Designing a minibinder against programmed cell death protein 5

Target, programmed cell death protein 5 from Chlorarachniophyceae (possibly one domain of it): MADAKMQQQMQAAQQQSAKIQEMKMKKEAMLKQILSPEANERLTRIGLVKPQMAEKVADMMLRLAGNGQIKSKVTEDQFKGYLEQINKEAKPKTKITFARRRFADEDDDSEDYDDM

Starting minibinder, 79 residues: SEEIRRQLEAVSRQINETIATAKRLVQKAERVLDNEDIDMAEKNRRFTDLYGPLMRDEKRFNALQARQRRLMRELAAAQ

A model of the two together, with the target as the first chain:
């Protein structure tokens, strides 16, 4: 009962899924160069429960490395600090933290409230 | 069941759109990673900019496939 258009669509979808899986593996390889083994294991566990959060923090790690802001592999403790920064986005009352860096890819709120 | 068939045609077109989008994004990402004229920092940035949209497209594709399967079951049950 499947027609030829459905067969062509399924074949195209399978080919693209394989390529997407390759891209996921390449992202993982990039992250392994940036994160300590312990931090990478934590990222993997987070991805099983909260995949959107895992994606946000992984993207942040890659951008920080691309900006030259990571000088040595990110330890598990440093990684947890970045996770807490992302979680505090749901609590707009920002605490004063010197561990926090800007997120240039997603932050264009140039608020000057600390510039009084 | 005409309504179900019409919905199936729409879903199939949307699936094709997600496949075409994924193909374009993957090709761009491959060109970034294979470009010997940009350093690793720039590769990381450009790859990350393409990866987010690619993952959103994959999520939409999966949702559309699930809807397609449900509609096909409904059509079979109506016949």
């Amino acid at each position: 009962m499947a027609d030829a258009k459905m067969q062509q669509q399924m074949q195209a979808a399978q080919q693209q899924s394989a390529k997407i899986q390759e891209m996921k593996m390449k992202k993982e390889a990039m992250l392994k160069q940036i994160l300590s083994p312990e931090a990478n294991e934590r990222l993997t566990r987070i991805g099983l429960v909260k995949p959107q959060m895992a994606e946000k923090v992984a993207d942040m790690m890659l951008r920080l490395a691309g900006n030259g802001q990571i000088k040595s592999k990110v330890t598990e403790d440093q990684f947890k600090g970045y996770l807490e920064q992302i979680n505090k986005e749901a609590k707009p009352k920002t605490k004063i933290t010197f561990a926090r860096r800007r997120f240039a890819d997603e932050d264009d709120d140039s608020e000057d409230y600390d510039d009084m | 069941s005409e309504e179900i068939r019409r919905q199936l045609e729409a879903v199939s077109r949307q699936i094709n759109e997600t496949i075409a989008t994924a193909k374009r994004l993957v090709q761009k990402a491959e060109r970034v990673l294979d470009n010997e004229d940009i350093d690793m920092a720039e590769k990381n940035r450009r790859f990350t900019d393409l990866y987010g949209p690619l993952m959103r497209d994959e999520k939409r594709f999966n949702a559309l496939q699930a809807r397609q399967r449900r509609l096909m079951r409904e059509l079979a049950a109506a016949q």

The site is a helical surface where the target's methionines and other nonpolar residues lie among glutamines and lysines. The binder meets it with two helices. The structures and binding effects described here may be plausible, but all are computed rather than measured.

Each step makes replacements in the current lead, the best binder so far, and is compared with it. Replacements carry forward only when the variant becomes the lead. Residues belong to the binder unless identified as the target's.

Q: How does the starting design fare with E30R in helix 1 and F61V in helix 2?

A: It ranks far lower. Glu30 forms a salt bridge with target Lys19, and Phe61 rests against target Ala13. Arginine may repel that lysine, and valine offers less surface, but the variant cannot be placed reliably on the target, so neither explanation is confirmed.

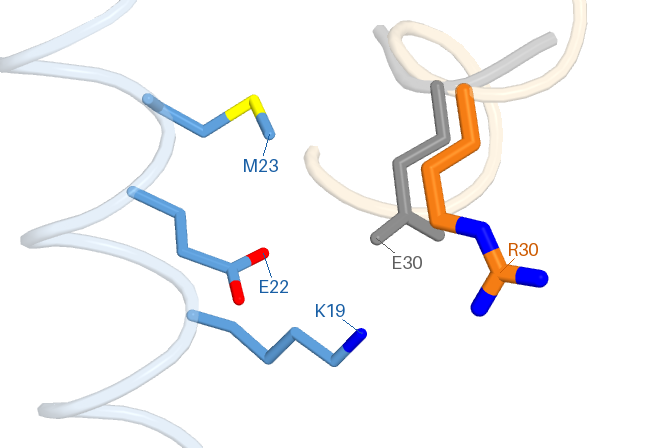
E30R overlaid on the earlier pose near target Lys19, Glu22 and Met23, with the old side chain gray, the new one orange and target residues blue. Each close-up shows one of several predicted models, with close polar atoms joined by dashes; the text follows the consensus of the predictions, so the two can differ.

Q: What do D49Q and Q65M, both in helix 2, do?

A: Predicted affinity is essentially unchanged, and the starting design stays the lead. Gln49 gives up Asp49's salt bridge to target Arg63, and Met65 loses Gln65's faint contact with target Ala13. Elsewhere, Val26 gains target Met23. The salt bridge appears dispensable.

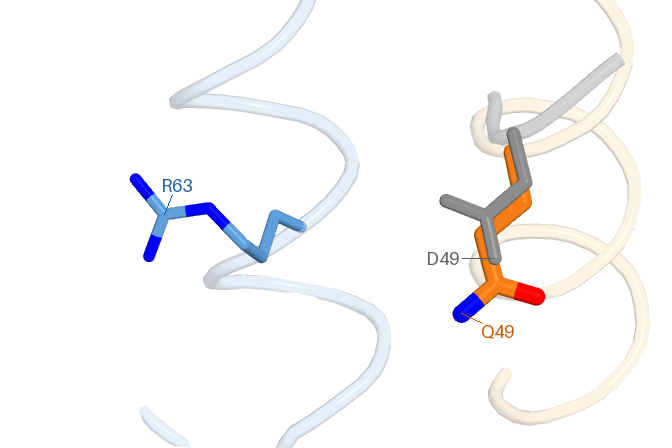
D49Q beside target Arg63.

Q: What follows from S12A and A22P in helix 1?

A: Predicted affinity decreases sharply, and no dependable binding arrangement emerges. Ser12 hydrogen-bonds to target Gln9, and alanine lacks its hydroxyl. Ala22 only grazes target Gln16 and Ile20, but a mid-helix proline removes a backbone hydrogen bond and may distort the binder itself.

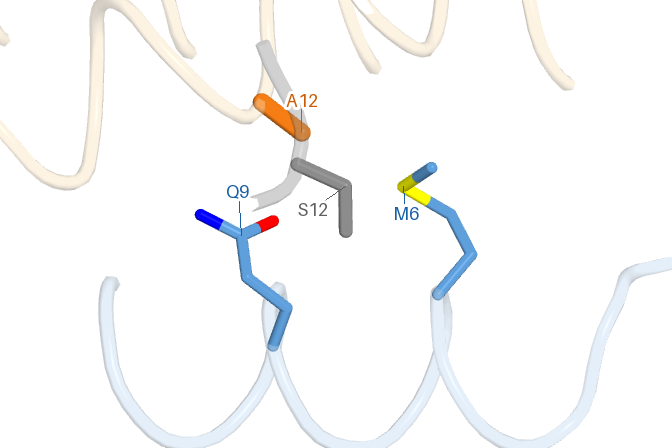
S12A with target Met6 and Gln9.

Q: How does a step combining E30K with L54R rank?

A: Far lower, with the binder's placement uncertain. Lysine reverses the charge facing target Lys19, while arginine puts a charge where Leu54 of helix 2 nestles against target Ile20 and Met23. Either mismatch could be responsible.

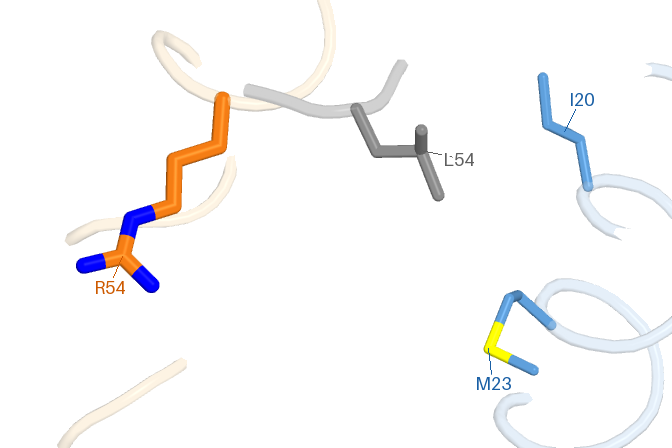
L54R overlaid on the earlier pose, with target Ile20 and Met23.

Q: What is the effect of F47Y and T48V, neighbors in helix 2?

A: They are expected to reduce affinity. Phe47 lies against target Met23, Lys27 and Met30; tyrosine keeps the methionines and hydrogen-bonds to the backbone of target Met23, but loses the lysine. Val48 trades target Asp59 for Leu62 while keeping Arg63, and binder Ala41 parts from target Gly66. The new hydrogen bond apparently does not offset the other changes.

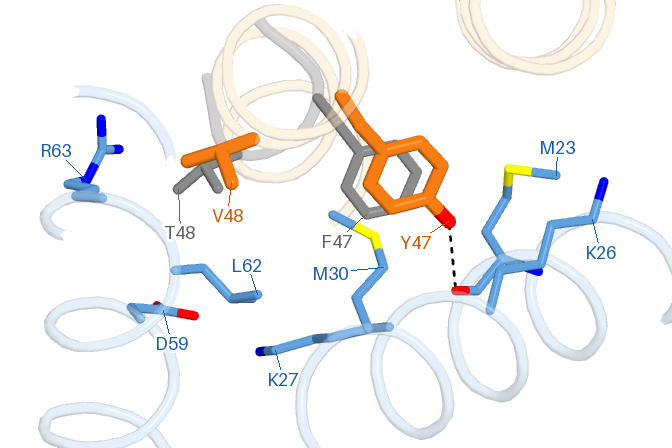
F47Y and T48V among target Met23, Lys27, Met30, Asp59, Leu62 and Arg63.

Q: What happens with N16S and A22S in helix 1?

A: The variant ranks about level with the lead and is not kept. Ser16 preserves Asn16's hydrogen bond to target Gln9, and Ser22 turns a marginal contact into hydrogen bonding with target Gln16. Small polar side chains seem tolerated here, without a clear predicted benefit.

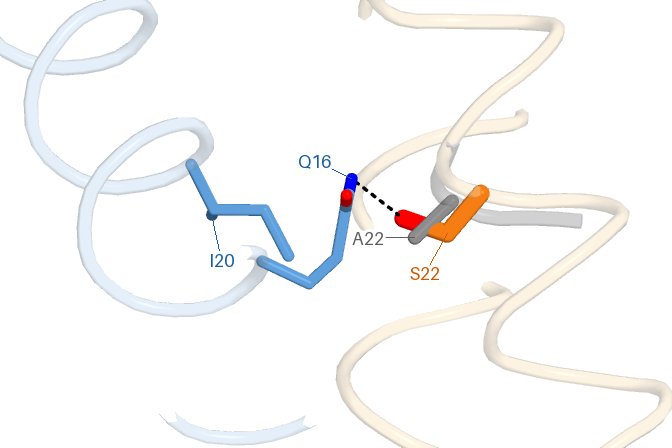
A22S next to target Gln16 and Ile20.

Q: How do E30Q and M55L affect the design?

A: Predicted affinity decreases greatly, and the modelled complex is too uncertain to show new contacts. Neutral glutamine cannot keep the salt bridge to target Lys19, and branched leucine may fit target Lys24 less well than flexible Met55 does in helix 2. This step cannot separate the two effects.

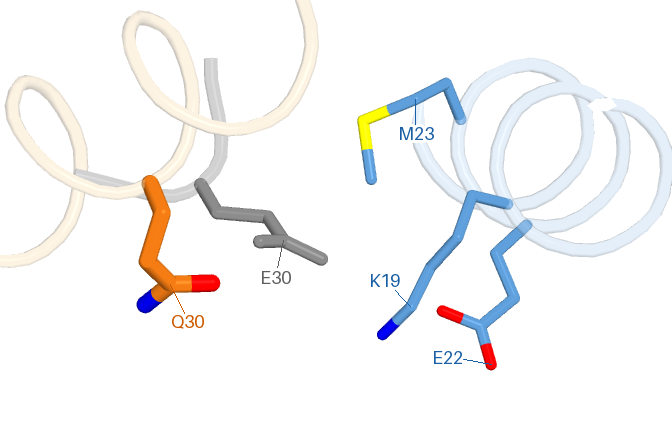
E30Q overlaid on the earlier pose, near target Lys19, Glu22 and Met23.

Q: What do M40F and T48L in helix 2 do?

A: They are expected to enhance affinity, and the variant becomes the current lead. Met40 has no lasting contact, whereas Phe40 reaches target Met30, Gln33 and Ile34. Leu48 lies against target Leu62 and Arg63, where threonine meets Asp59 and Arg63. Broader nonpolar coverage probably outweighs the loss of Asp49's salt bridge and of Gln68's packing against target Met6, though neither replacement can be credited alone.

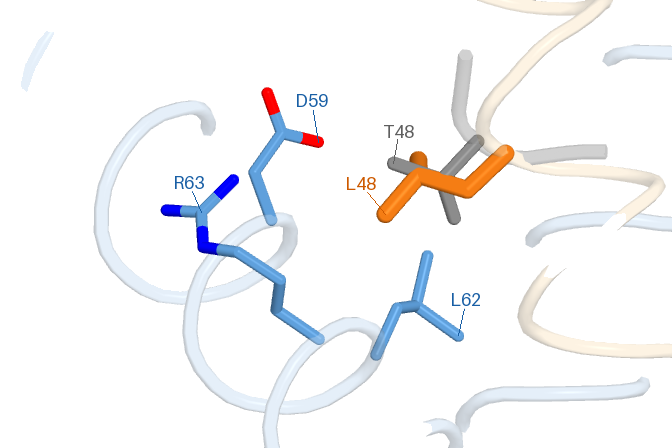
T48L with target Asp59, Leu62 and Arg63.

Q: How does this lead respond to E30Y and L33M in helix 1?

A: Its rank hardly moves, so neither is kept. Tyr30 exchanges the salt bridge to target Lys19 for a hydrogen bond to target Glu22, removes the like-charge pairing there, and lies along target Met23 and Lys26. Position 33 shifts from target Lys26 to Met30. Glutamate is thus not essential at position 30, perhaps because new contacts can compensate.

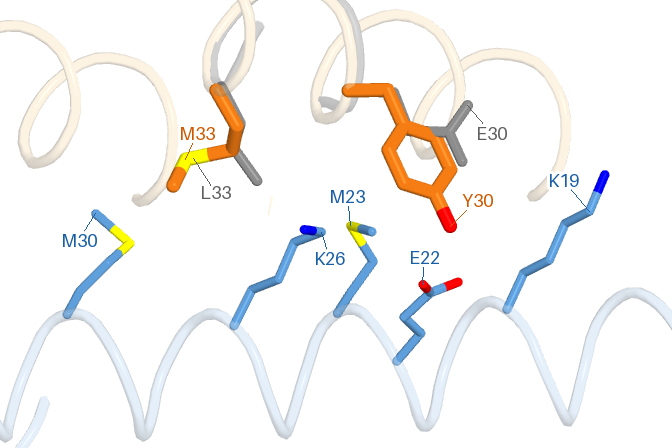
E30Y and L33M with target Lys19, Glu22, Met23, Lys26 and Met30.

Q: What comes of I15A and L33E in helix 1?

A: The variant ranks much lower. Ala15 retains little of Ile15's contact with target Gln9, while Glu33 replaces packing against target Lys26 with a salt bridge. Ile19, Ala29 and Phe47 gain contacts, but Ser12 loses a hydrogen bond to target Gln9 and Phe40 loses target Met30. The losses plausibly matter more than an added charge pair.

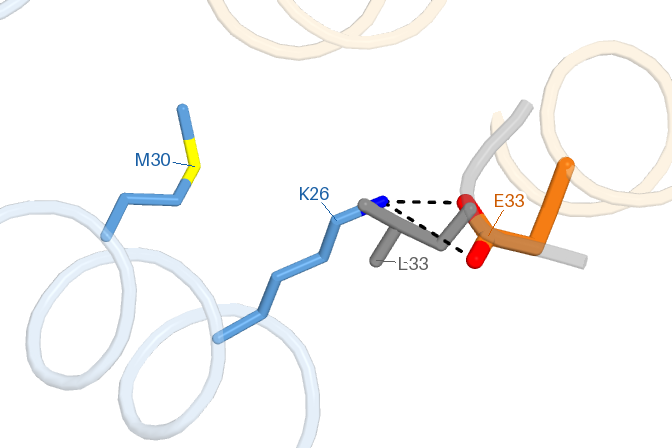
L33E near target Lys26 and Met30.

Q: Where does a step with A29W in helix 1 and A41N in helix 2 rank?

A: Far lower than the current lead. Ala29 just brushes target Met23, whereas tryptophan presses against target Met23 and Lys26. Asn41, like alanine, only skims target Ala65 and Gly66. Meanwhile Phe40 loses target Met30 and Tyr51 loses target Met23, suggesting that the added bulk disturbs existing packing.

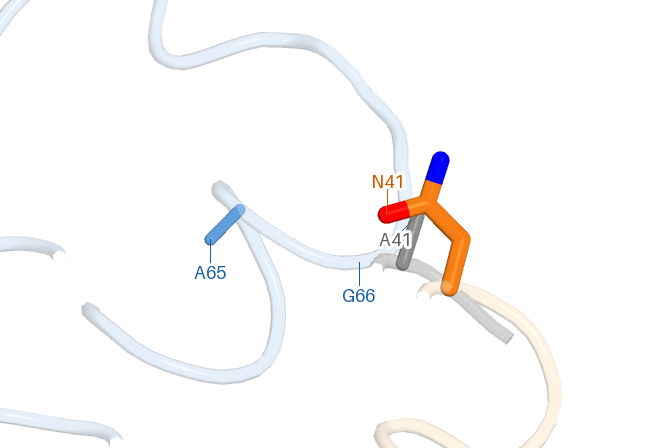
A41N beside target Ala65 and Gly66.

Q: What is predicted for A41K and Y51S in helix 2?

A: A large decrease in affinity. Lys41 reaches target Gly68, and binder Gln68 regains target Met6. However, Tyr51 spans target Met23, Lys24 and Lys27, and serine holds none of them. Losing a ring that can cover methionine and the nonpolar stems of lysines is a likely cause.

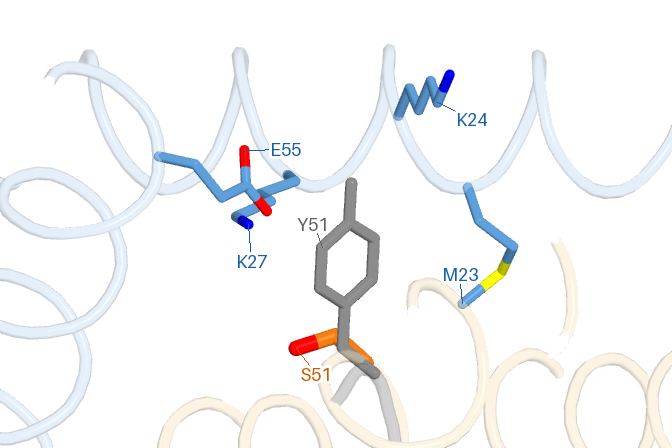
Y51S with target Met23, Lys24, Lys27 and Glu55.

Q: How do L48F and F61S in helix 2 fare?

A: They are expected to reduce affinity greatly, and the binder sits differently. Leu48 meets target Leu62 and Arg63, whereas Phe48 meets target Leu31, Ile34, Met61, Leu62 and Ala65. Ser61 leaves target Ala13 and only grazes Ile20. The new ring's rich contacts may come at the expense of the overall fit.

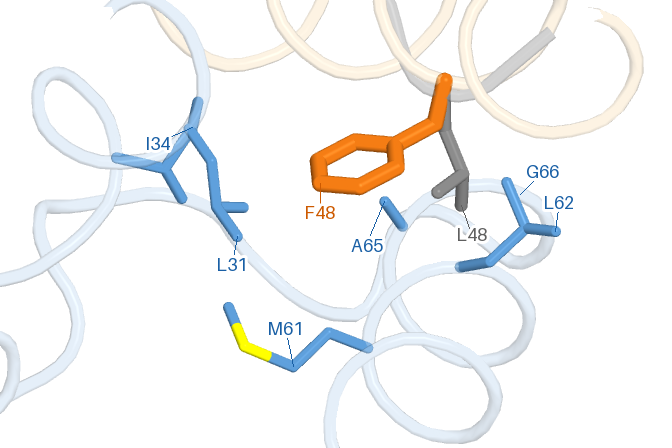
L48F with the old binder overlaid on the new pose, among target Leu31, Ile34, Met61, Leu62 and Ala65.

Q: What follows from N44I and F61H in helix 2?

A: Predicted affinity increases, and both replacements join the current lead. Asn44 touches target Met30 and Leu62; isoleucine keeps these and adds target Ala65 and Gly66. His61 has less contact with target Ala13 than phenylalanine does. A nonpolar side chain matching a nonpolar patch at position 44 is a plausible explanation, although it is not tested alone.

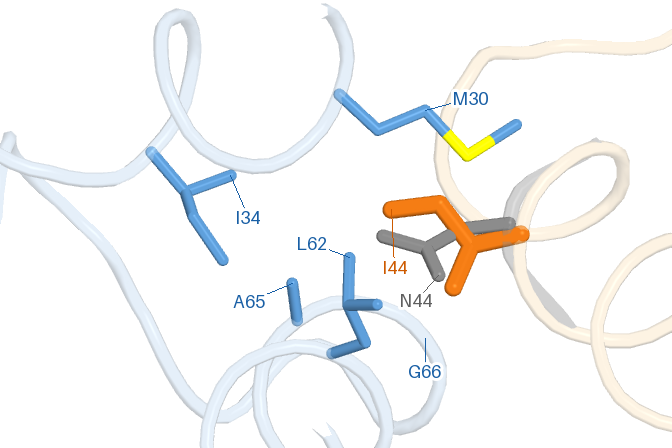
N44I among target Met30, Ile34, Leu62, Ala65 and Gly66.

Q: How does this lead respond to L33R and I44M?

A: It ranks lower. Arg33 brings a positive charge close to target Lys26, where leucine provides packing. Met44 keeps target Met30, Leu62 and Ala65 but loses Gly66, and binder Phe40 loses target Ile34. Repulsion and a looser fit may both contribute.

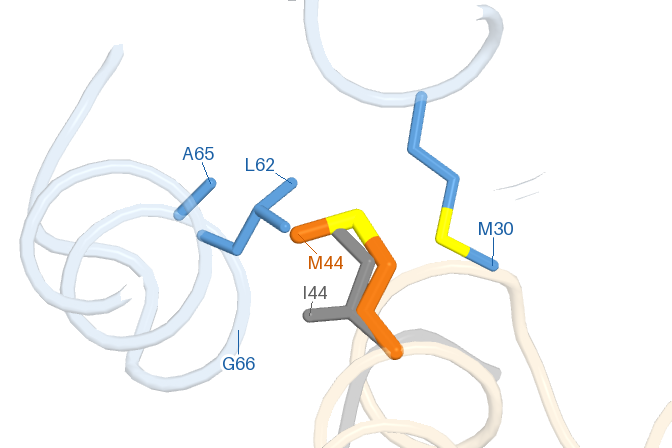
I44M with target Met30, Leu62, Ala65 and Gly66.

Q: What do A41F and L48Y in helix 2 do?

A: Predicted affinity decreases. Position 41 moves from target Gly66 to Ala65 and Lys71. Tyr48 keeps target Leu62, adds Arg63 and hydrogen-bonds to target Asp59. Binder Arg45, however, loses its hydrogen bond to the backbone of target Gly66, so the larger rings may prevent a close approach there.

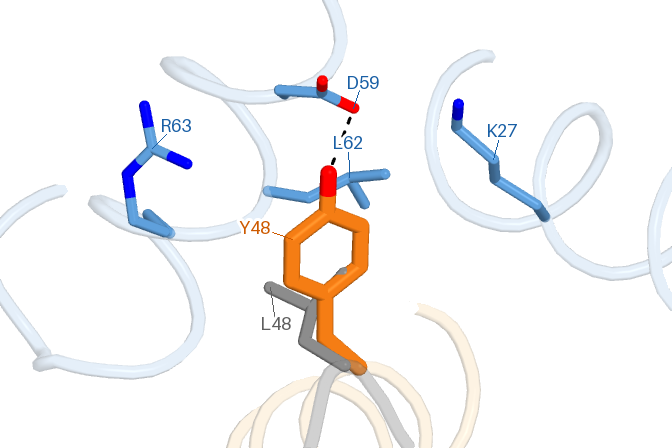
L48Y near target Lys27, Asp59, Leu62 and Arg63.

The best design overall carries M40F, N44I, T48L and F61H, and ranks far higher than the start: SEEIRRQLEAVSRQINETIATAKRLVQKAERVLDNEDIDFAEKIRRFLDLYGPLMRDEKRHNALQARQRRLMRELAAAQ

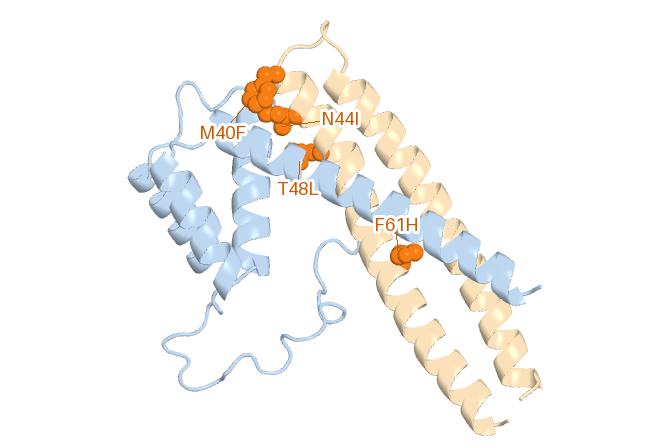
The final complex, with the target pale blue, the binder pale orange and the side chains that differ from the start as orange spheres.

The predictions favor a binder that covers the target's nonpolar patch around Met30, Ile34, Leu62, Ala65 and Gly66, using an aromatic ring at binder position 40, branched aliphatic side chains at 44 and 48, and a small residue at 41. They also favor keeping Phe47, Tyr51, Leu54 and Met55 along the target surface from Ile20 to Met30, with Ile15 against target Gln9 and a nonpolar residue at 33.

Around this core, the favored design has Ser12, Asn16 and Gln68 hydrogen-bonding to target Gln9, Arg45 bonding to the backbone of target Gly66, and Glu30 and Glu58 pairing with target Lys19 and Lys24. Tyrosine at 30 is tolerated alongside Met33.

Because the replacements come in pairs, the cautions are inferences. The predictions disfavor proline within helix 1, positive charge at 30 or 54, either charge at 33, small side chains at 15 or 51, and bulk at 29, 41 or 48 that gains contacts while displacing existing ones.